The target is a DUF370 domain-containing protein from Veillonella.

Target sequence: MYLDVGFGYKLAVNEIYALLPINILSVKNLALEKRKQGKMIRATKGRKGRSLLLLKNGMVCVSAYTTDEIVNNIHELNIVNRNGGKLDDE

Starting antibody Fv, numbered sequentially along each chain: VH: QVHLVQSGAEVKEPGSSVTVSCKASGGSFRKSVFSWVRQAPGQGLEWMGGIMPLFGYITSAQRFQGRVTFTADESTTTVYMDLSSLRSDDTAVYYCARSPFVEDELTGLPRPSGMDSWGQGTLVTVSS VL: EIVMTQSPATLSLSSGERATLSCRASRSVSKYLAWYQQKPGQAPRLLIYDASKRATGFSARFAGSGSGTEFTLTISSLQSEDSAIYYCQQYNPYLLWTFGQGTKVEIK

A model of the two together, with the target as the first chain:
Amino acid sequence: MYLDVGFGYKLAVNEIYALLPINILSVKNLALEKRKQGKMIRATKGRKGRSLLLLKNGMVCVSAYTTDEIVNNIHELNIVNRNGGKLDDE
Amino acid sequence: QVHLVQSGAEVKEPGSSVTVSCKASGGSFRKSVFSWVRQAPGQGLEWMGGIMPLFGYITSAQRFQGRVTFTADESTTTVYMDLSSLRSDDTAVYYCARSPFVEDELTGLPRPSGMDSWGQGTLVTVSS
Amino acid sequence: EIVMTQSPATLSLSSGERATLSCRASRSVSKYLAWYQQKPGQAPRLLIYDASKRATGFSARFAGSGSGTEFTLTISSLQSEDSAIYYCQQYNPYLLWTFGQGTKVEIK
Repeated sequence: MYLDVGFGYKLAVNEIYALLPINILSVKNLALEKRKQGKMIRATKGRKGRSLLLLKNGMVCVSAYTTDEIVNNIHELNIVNRNGGKLDDE
Repeated sequence: QVHLVQSGAEVKEPGSSVTVSCKASGGSFRKSVFSWVRQAPGQGLEWMGGIMPLFGYITSAQRFQGRVTFTADESTTTVYMDLSSLRSDDTAVYYCARSPFVEDELTGLPRPSGMDSWGQGTLVTVSS
Repeated sequence: EIVMTQSPATLSLSSGERATLSCRASRSVSKYLAWYQQKPGQAPRLLIYDASKRATGFSARFAGSGSGTEFTLTISSLQSEDSAIYYCQQYNPYLLWTFGQGTKVEIK
């Protein structure tokens, strides 16, 4: 199951460790350090990064989506996967 | 069960620094947030900041920025708090605490939960 | 910074009575709210997490509720061992964490 993180980049949902807003200074510093180590995926296509996804392998991904947009995309993905047929409830 | 054991009490001079250690055992060190929480005599709990050891990701409360540093050593499963420029109102018991990551029912992503394990506390006394 | 405000500061009740402790957040923290119990000379102990889930080792007399900005801890039928200070704490994944100032519960 793959999550859209912008500009055609997709991440396996089960490889995501955490989601952080990049406007926090400590999150920006983490992203810069990971970039310096060669451990950063840039899914921004030159646009401003808005969120940082921490991956279970210790890499990070910078997305131009906000944390709210990423959460909404996960929600849409979960609905499609769980509602492969018609559901009334439950 | 995660067990947290902290270094012993310290008496410090104003202007000096202190390092408190917290050794974790019995759980996943990498899948945790370790927090430092202090309590001055007769006062409430104050979150100082924390670290995600897997990433070296550190946050600190604004009132401690510039004075506090958190580090982690995965080989010994130990986290450290370094507090500098000590003053008399830094006299407190310093706790380490651990939060596990759990799946968030709202997002399906991992996120921290409550601090389910606490160290015994370390009294730091800053003498005048 | 999200400010957590607890009320009352002190709650003095008889054994067997119901205690109601309030915690208010200055901005929404969703369900990312914990309650801790602290007895004199001891480290805090996790009591409630995710607003309403009870930690291991606490009886069903302890119940947490609320979401967003308003949270409540209820202790039905107070017992002498419930005398302690209770702290709420927010741990929204995207925000710096903060504690409330505490509510002291006394048995009289």

All structures and binding effects described here are computed predictions, and none is a measurement.

The first variant, H:L54F, gives a predicted gain (H: and L: mark the antibody's heavy and light chains, and target residues have no prefix). In CDR-H2, H:L54 rests against Y17, on a target strand. Phenylalanine keeps that contact and also reaches K56 and G58, probably because its broad ring covers surface that leucine cannot. The edit is carried forward.

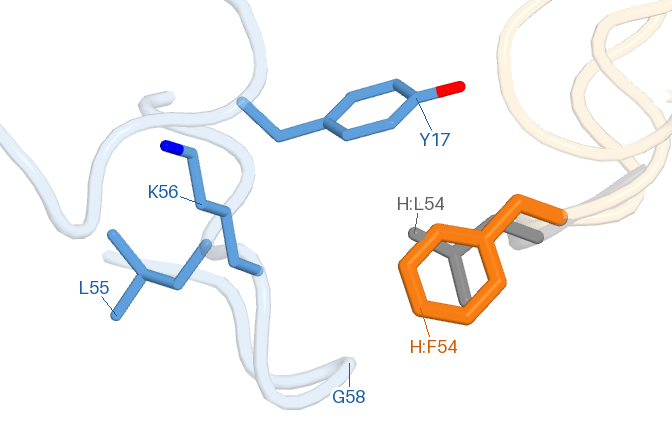
H:L54F near Y17, K56 and G58, with the old side chain gray, the new one orange and target residues blue. Here and below, any dashes link polar atoms that lie close in one sampled model; the discussion ignores those that don't recur across predictions.

H:T107V+H:P110Y, both in CDR-H3, sends computed binding sharply up. H:V107 meets the helical V71 as threonine did, now with a methyl in place of a hydroxyl. H:P110 lay against I16 and Y17, whereas H:Y110 forms a backbone-to-backbone hydrogen bond with Y17, packs against it, and also bonds to the backbone of G85. Proline has no amide hydrogen, so replacing it may let the loop pair with the target strand.

The pose shifts too: H:F54 trades Y17 for N57, H:L109 reaches A18, and H:R30 loses a backbone hydrogen bond to Y17. Neither edit can be credited alone, and both are kept.

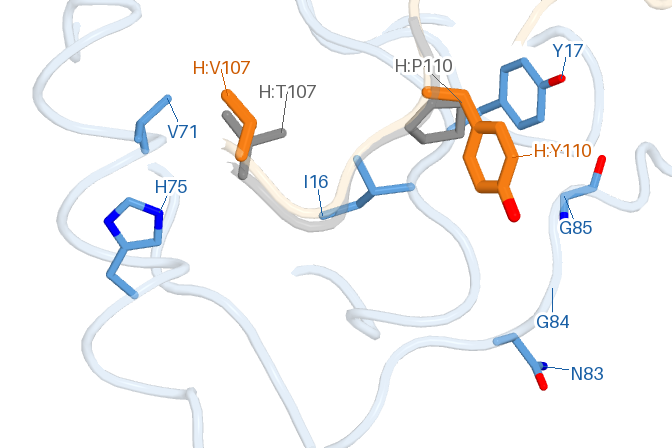
H:T107V+H:P110Y with I16, Y17, V71, H75 and G85.

H:F55R is strongly disfavored by the calculation. H:F55 in CDR-H2 nestles among Y17, L54 and G58, with a backbone hydrogen bond to K34. Arginine retains only the packing on L54 and brings its positive charge close to that of K34. The pose moves, and H:F54 loses N57 and G58. Lost nonpolar packing and charge repulsion probably both contribute, and phenylalanine stays.

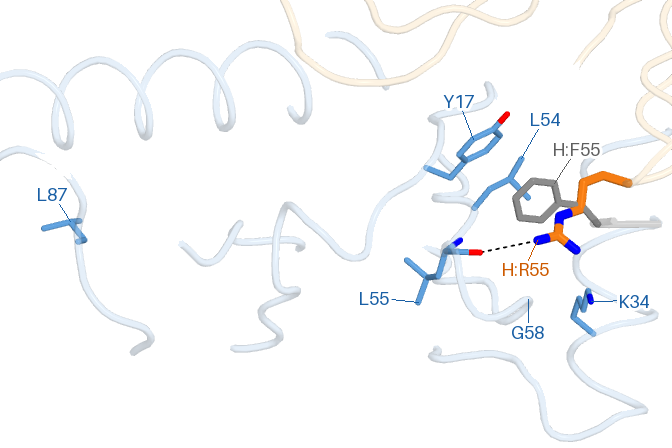
H:F55R with Y17, K34, L54 and G58.

A large predicted loss follows from H:R30T in CDR-H1. Here the arginine forms a salt bridge with D89, in the target's acidic C-terminal tail, while threonine makes no steady contact. The H:F54 contact with N57 and the H:F55 bond to K34 also disappear. A short, neutral side chain presumably gives up the attraction to the tail, and the edit is dropped.

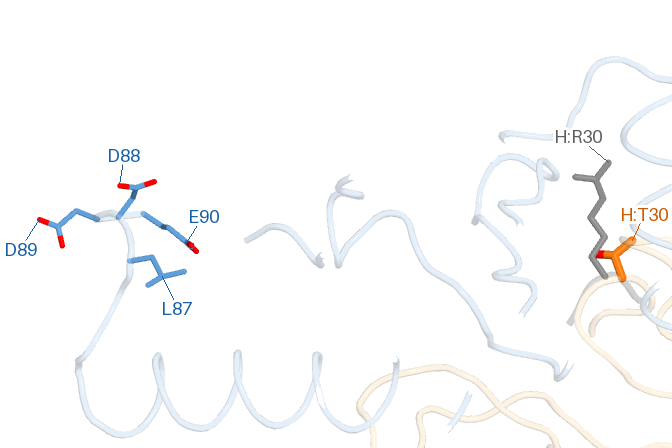
H:R30T with D88, D89 and E90.

With H:F101M in CDR-H3, predicted affinity increases. Both side chains pack against Y17, so the visible difference lies in CDR-H2, where H:M52 now touches L54 and H:F55 reaches L55. Flexible methionine may let the neighboring loop settle more closely than a rigid ring does. This variant becomes the best design so far.

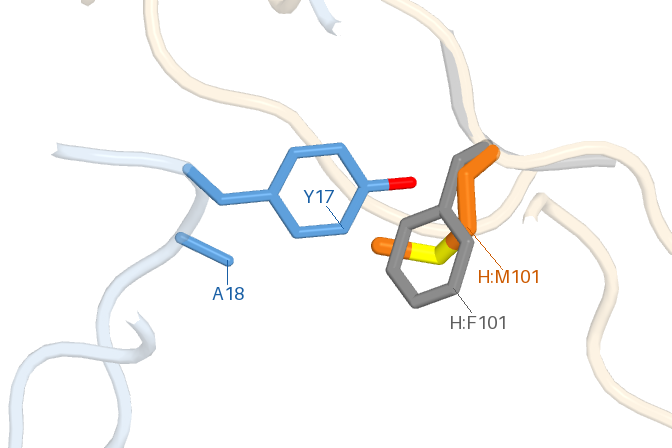
H:F101M with Y17 and A18.

H:F54L+H:Y57F ranks lower than the best design so far. Back as leucine, H:L54 returns to Y17 and gives up N57 and G58, while H:F55 loses L55. H:F57 preserves the tyrosine's packing on L20, S26, V27 and L30 but lacks its hydrogen bond to S26, which now bonds to the backbone of H:I58. The loss agrees with the earlier preference for H:F54, so the cost of removing the hydroxyl remains uncertain. Neither edit is retained.

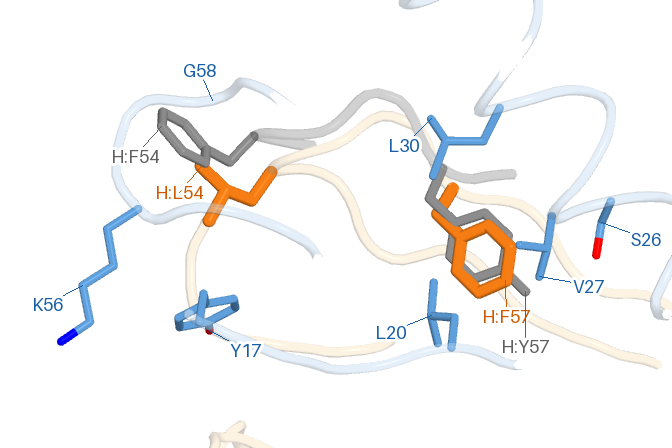
H:F54L+H:Y57F with Y17, L20, S26, V27, L30 and G58.

Computed binding goes down with H:L109F. This CDR-H3 leucine fits against I16, A18 and I74, between a target strand and helix. Phenylalanine keeps I16 and I74, loses A18, and reaches L19 and I70. The new contacts look chemically reasonable and do not explain the loss, though the site may suit leucine's branched shape better than a flat ring. Leucine remains.

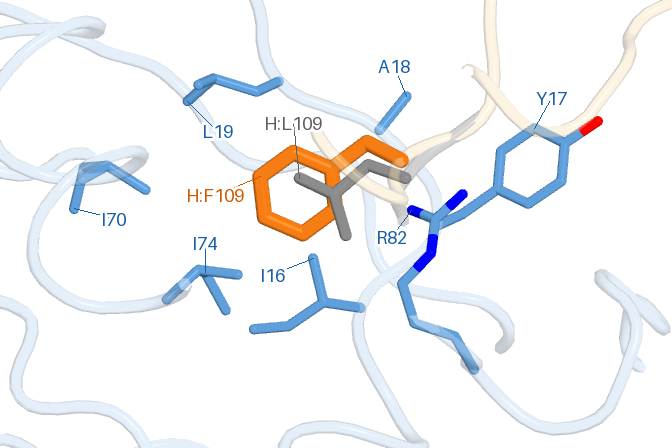
H:L109F with I16, A18, L19, I70 and I74.

The calculation also disfavors H:Y110L, which is set aside. Leucine preserves both the backbone hydrogen bond and the packing with Y17, so the contacts offer no clear reason. The result does suggest that the side chain matters here, beyond simply not being proline.

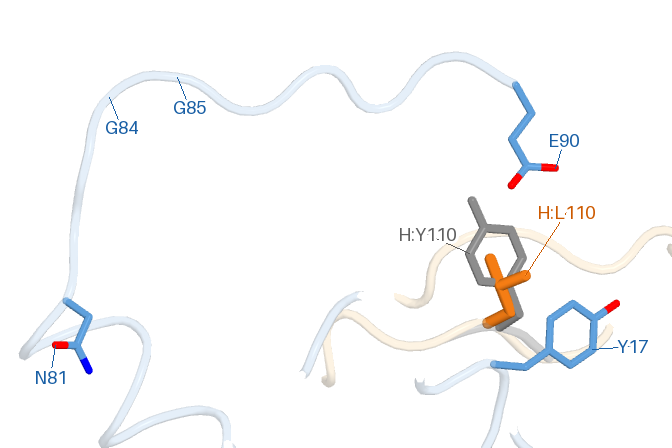
H:Y110L with Y17, G84 and G85.

H:R30K leaves predicted affinity about the same. In the best design so far, H:R30 no longer has a steady partner, whereas lysine forms a salt bridge with D89 and touches E90. Its neighbor H:K31 also engages G85, K86 and E90. These additions bring no clear benefit, perhaps because the tail is mobile. Taken with the threonine variant, this suggests that positive charge matters more than any particular salt bridge. Arginine is kept.

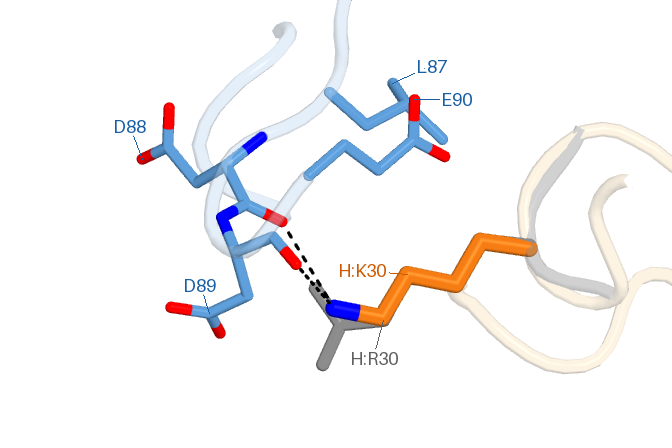
H:R30K with D88, D89 and E90.

H:R30Y+H:L109V ranks far lower and is discarded. Like the arginine it replaces, H:Y30 has no steady contact, but it removes the positive charge. The shorter H:V109 touches only A18, losing I16 and I74, and H:F54 comes away from N57. An underfilled hydrophobic site and the missing charge are both plausible causes, and this variant cannot separate them.

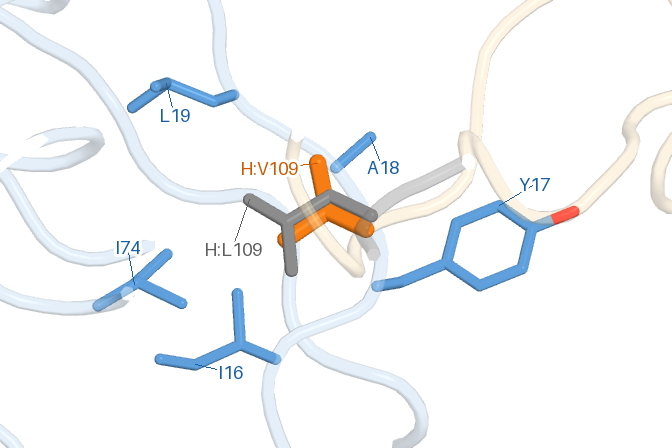
H:L109V with I16, A18, L19 and I74.

For H:L106R+H:Y110Q, computed binding is essentially unchanged. H:R106 in CDR-H3 makes the same backbone hydrogen bond to H75 as leucine, and H:Q110 keeps the backbone pairing and packing with Y17. Main-chain bonds can survive a change of side chain, which may account for the tolerance. The contacts do not show why glutamine fares better than leucine did at H:110, and the two edits could be offsetting each other. Neither is adopted.

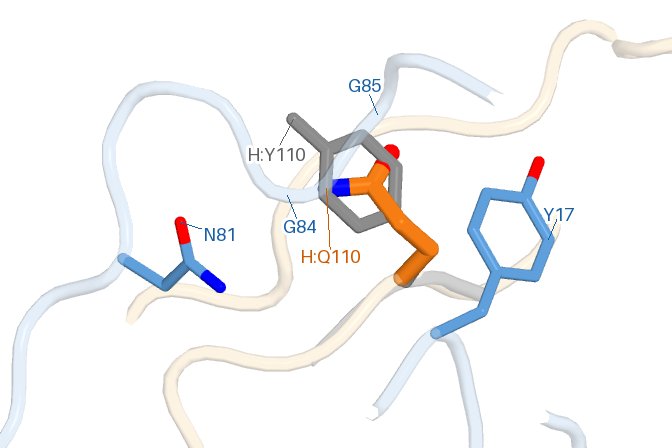
H:Y110Q with Y17, N81, G84 and G85.

Predicted affinity decreases steeply with H:Y57T+H:V107W. Threonine only grazes S26 and L30, giving up the tyrosine's hydrogen bond and its broad contact with L20 and the helix. Tryptophan extends from V71 to I74 and H75, but H:L109 loses A18. The missing ring at H:57 is a likely cause, although the bulky tryptophan may also disturb CDR-H3. Both edits are dropped.

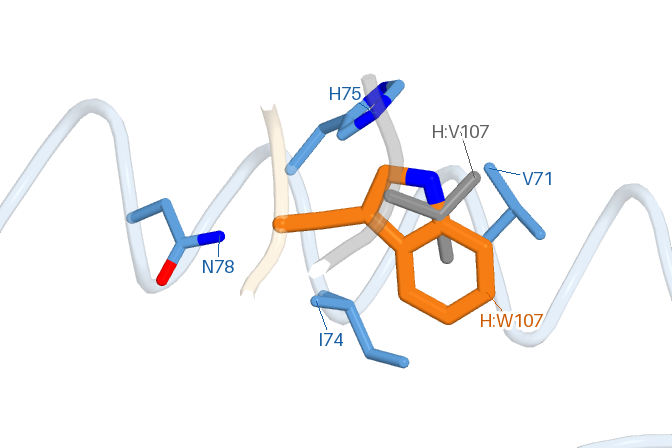
H:V107W with V71, I74, H75 and N78.

L:Y94Q, in CDR-L3, ranks about level with the best design so far. Tyrosine lies against L20 and P21, while glutamine keeps P21 and exchanges L20 for T67. This contact does not seem to require an aromatic ring, but with nothing gained, tyrosine stays.

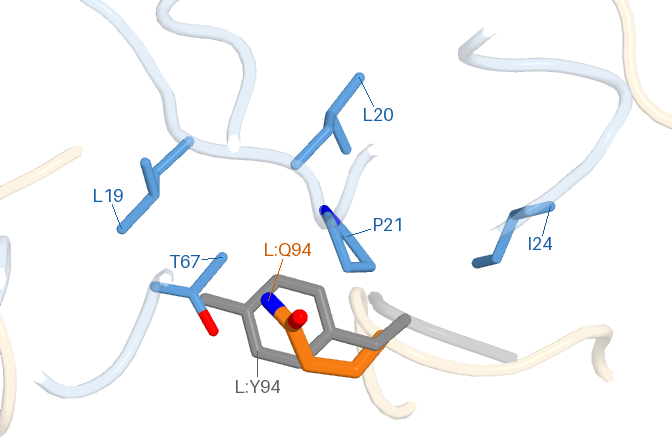
L:Y94Q with L20, P21 and T67.

The calculation is similarly indifferent to H:G108R. The CDR-H3 glycine has no steady contact, whereas arginine packs against N78 and hydrogen-bonds to it, and H:L109 picks up L19. An exposed polar bond may barely repay the cost of displacing water and ordering a long side chain. The edit is not carried forward.

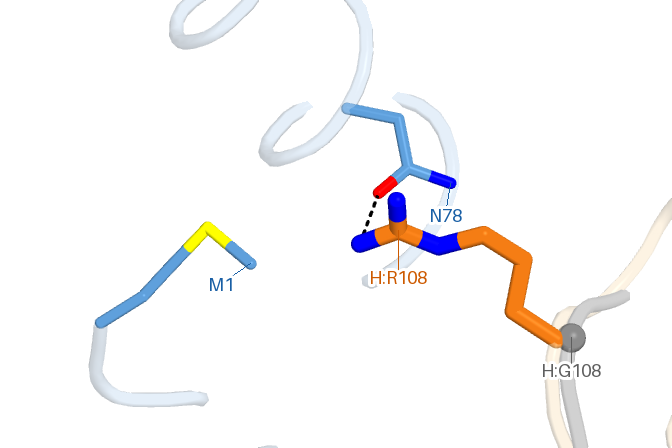
H:G108R with M1 and N78.

H:T59V+H:Y110S produces a predicted loss. In CDR-H2, valine sits against S26, which threonine only brushed, but S26 exchanges its hydrogen bond with H:Y57 for one with the H:I58 backbone. H:S110 still pairs with and touches Y17. Either the rearrangement around S26 or the much smaller side chain at H:110 could be responsible, and neither edit is kept.

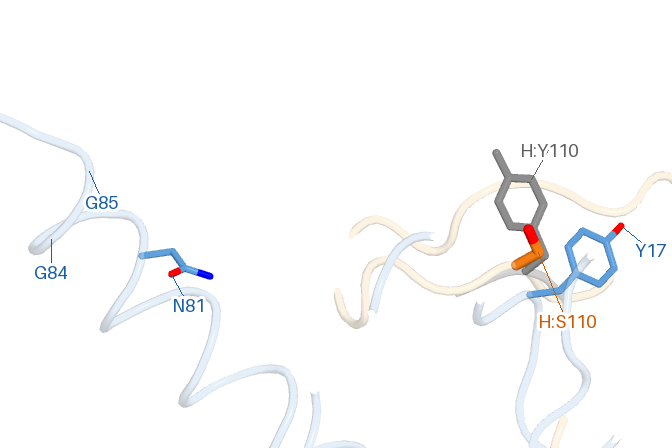
H:Y110S with Y17, N81, G84 and G85.

H:F55L lowers computed binding. Of the phenylalanine's partners, Y17, L54, L55 and G58, leucine holds only L54. The pose shifts, so that H:M52 loses L54 and H:F54 loses N57 and G58, while H:Y57 gains I24 and L:Y94 gains V71. Since both uncharged leucine and arginine displace the binder, the ring itself probably helps seat CDR-H2. Phenylalanine is retained.

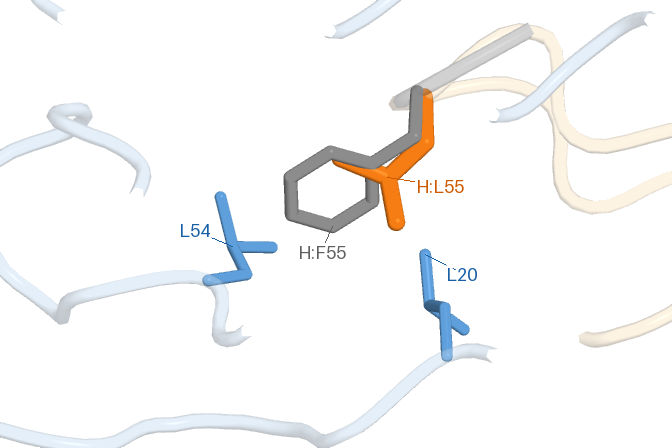
H:F55L with L20 and L54, the old binder laid onto the new pose.

The best design overall carries H:L54F+H:F101M+H:T107V+H:P110Y. It ranks far higher than the starting antibody, and its interface is predicted with confidence.

Final sequence: VH: QVHLVQSGAEVKEPGSSVTVSCKASGGSFRKSVFSWVRQAPGQGLEWMGGIMPFFGYITSAQRFQGRVTFTADESTTTVYMDLSSLRSDDTAVYYCARSPMVEDELVGLYRPSGMDSWGQGTLVTVSS VL: EIVMTQSPATLSLSSGERATLSCRASRSVSKYLAWYQQKPGQAPRLLIYDASKRATGFSARFAGSGSGTEFTLTISSLQSEDSAIYYCQQYNPYLLWTFGQGTKVEIK

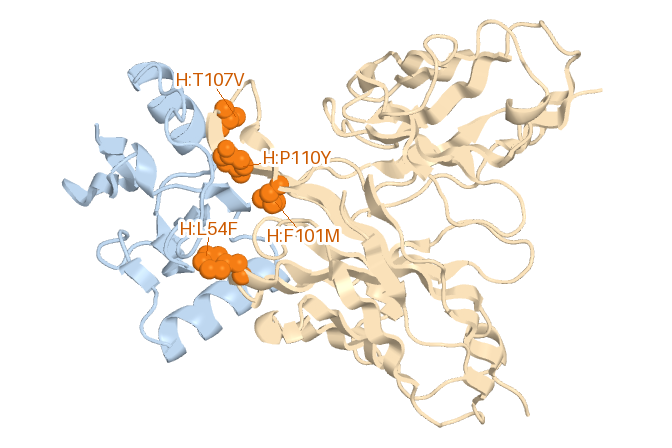
The whole final complex, with the target pale blue, the binder pale orange and side chains that differ from the start as orange spheres.

The predictions favor a largely hydrophobic interface carried by CDR-H2 and CDR-H3. In CDR-H2 they favor aromatic rings: H:F54 against N57 and G58, H:F55 against Y17, L54, L55 and G58, and H:Y57 across L20 and the helix bearing S26, V27 and L30. The evidence for H:Y57 comes only from paired edits.

In CDR-H3 they favor methionine at H:101 against Y17, leucine at H:109 against I16, A18 and I74, and a residue at H:110 whose backbone can pair with Y17. Tyrosine ranks above leucine there, and glutamine may be tolerated. Valine at H:107 suits V71, though its own contribution is never isolated. H:30 appears to need a positive charge, either arginine or lysine, near the acidic tail.

The calculations argue against positive charge beside K34, smaller side chains in place of the CDR-H2 rings, and either phenylalanine or, less certainly, valine at H:109. Polar substitutions at H:108 and L:94 are tolerated, but their new contacts bring no predicted gain.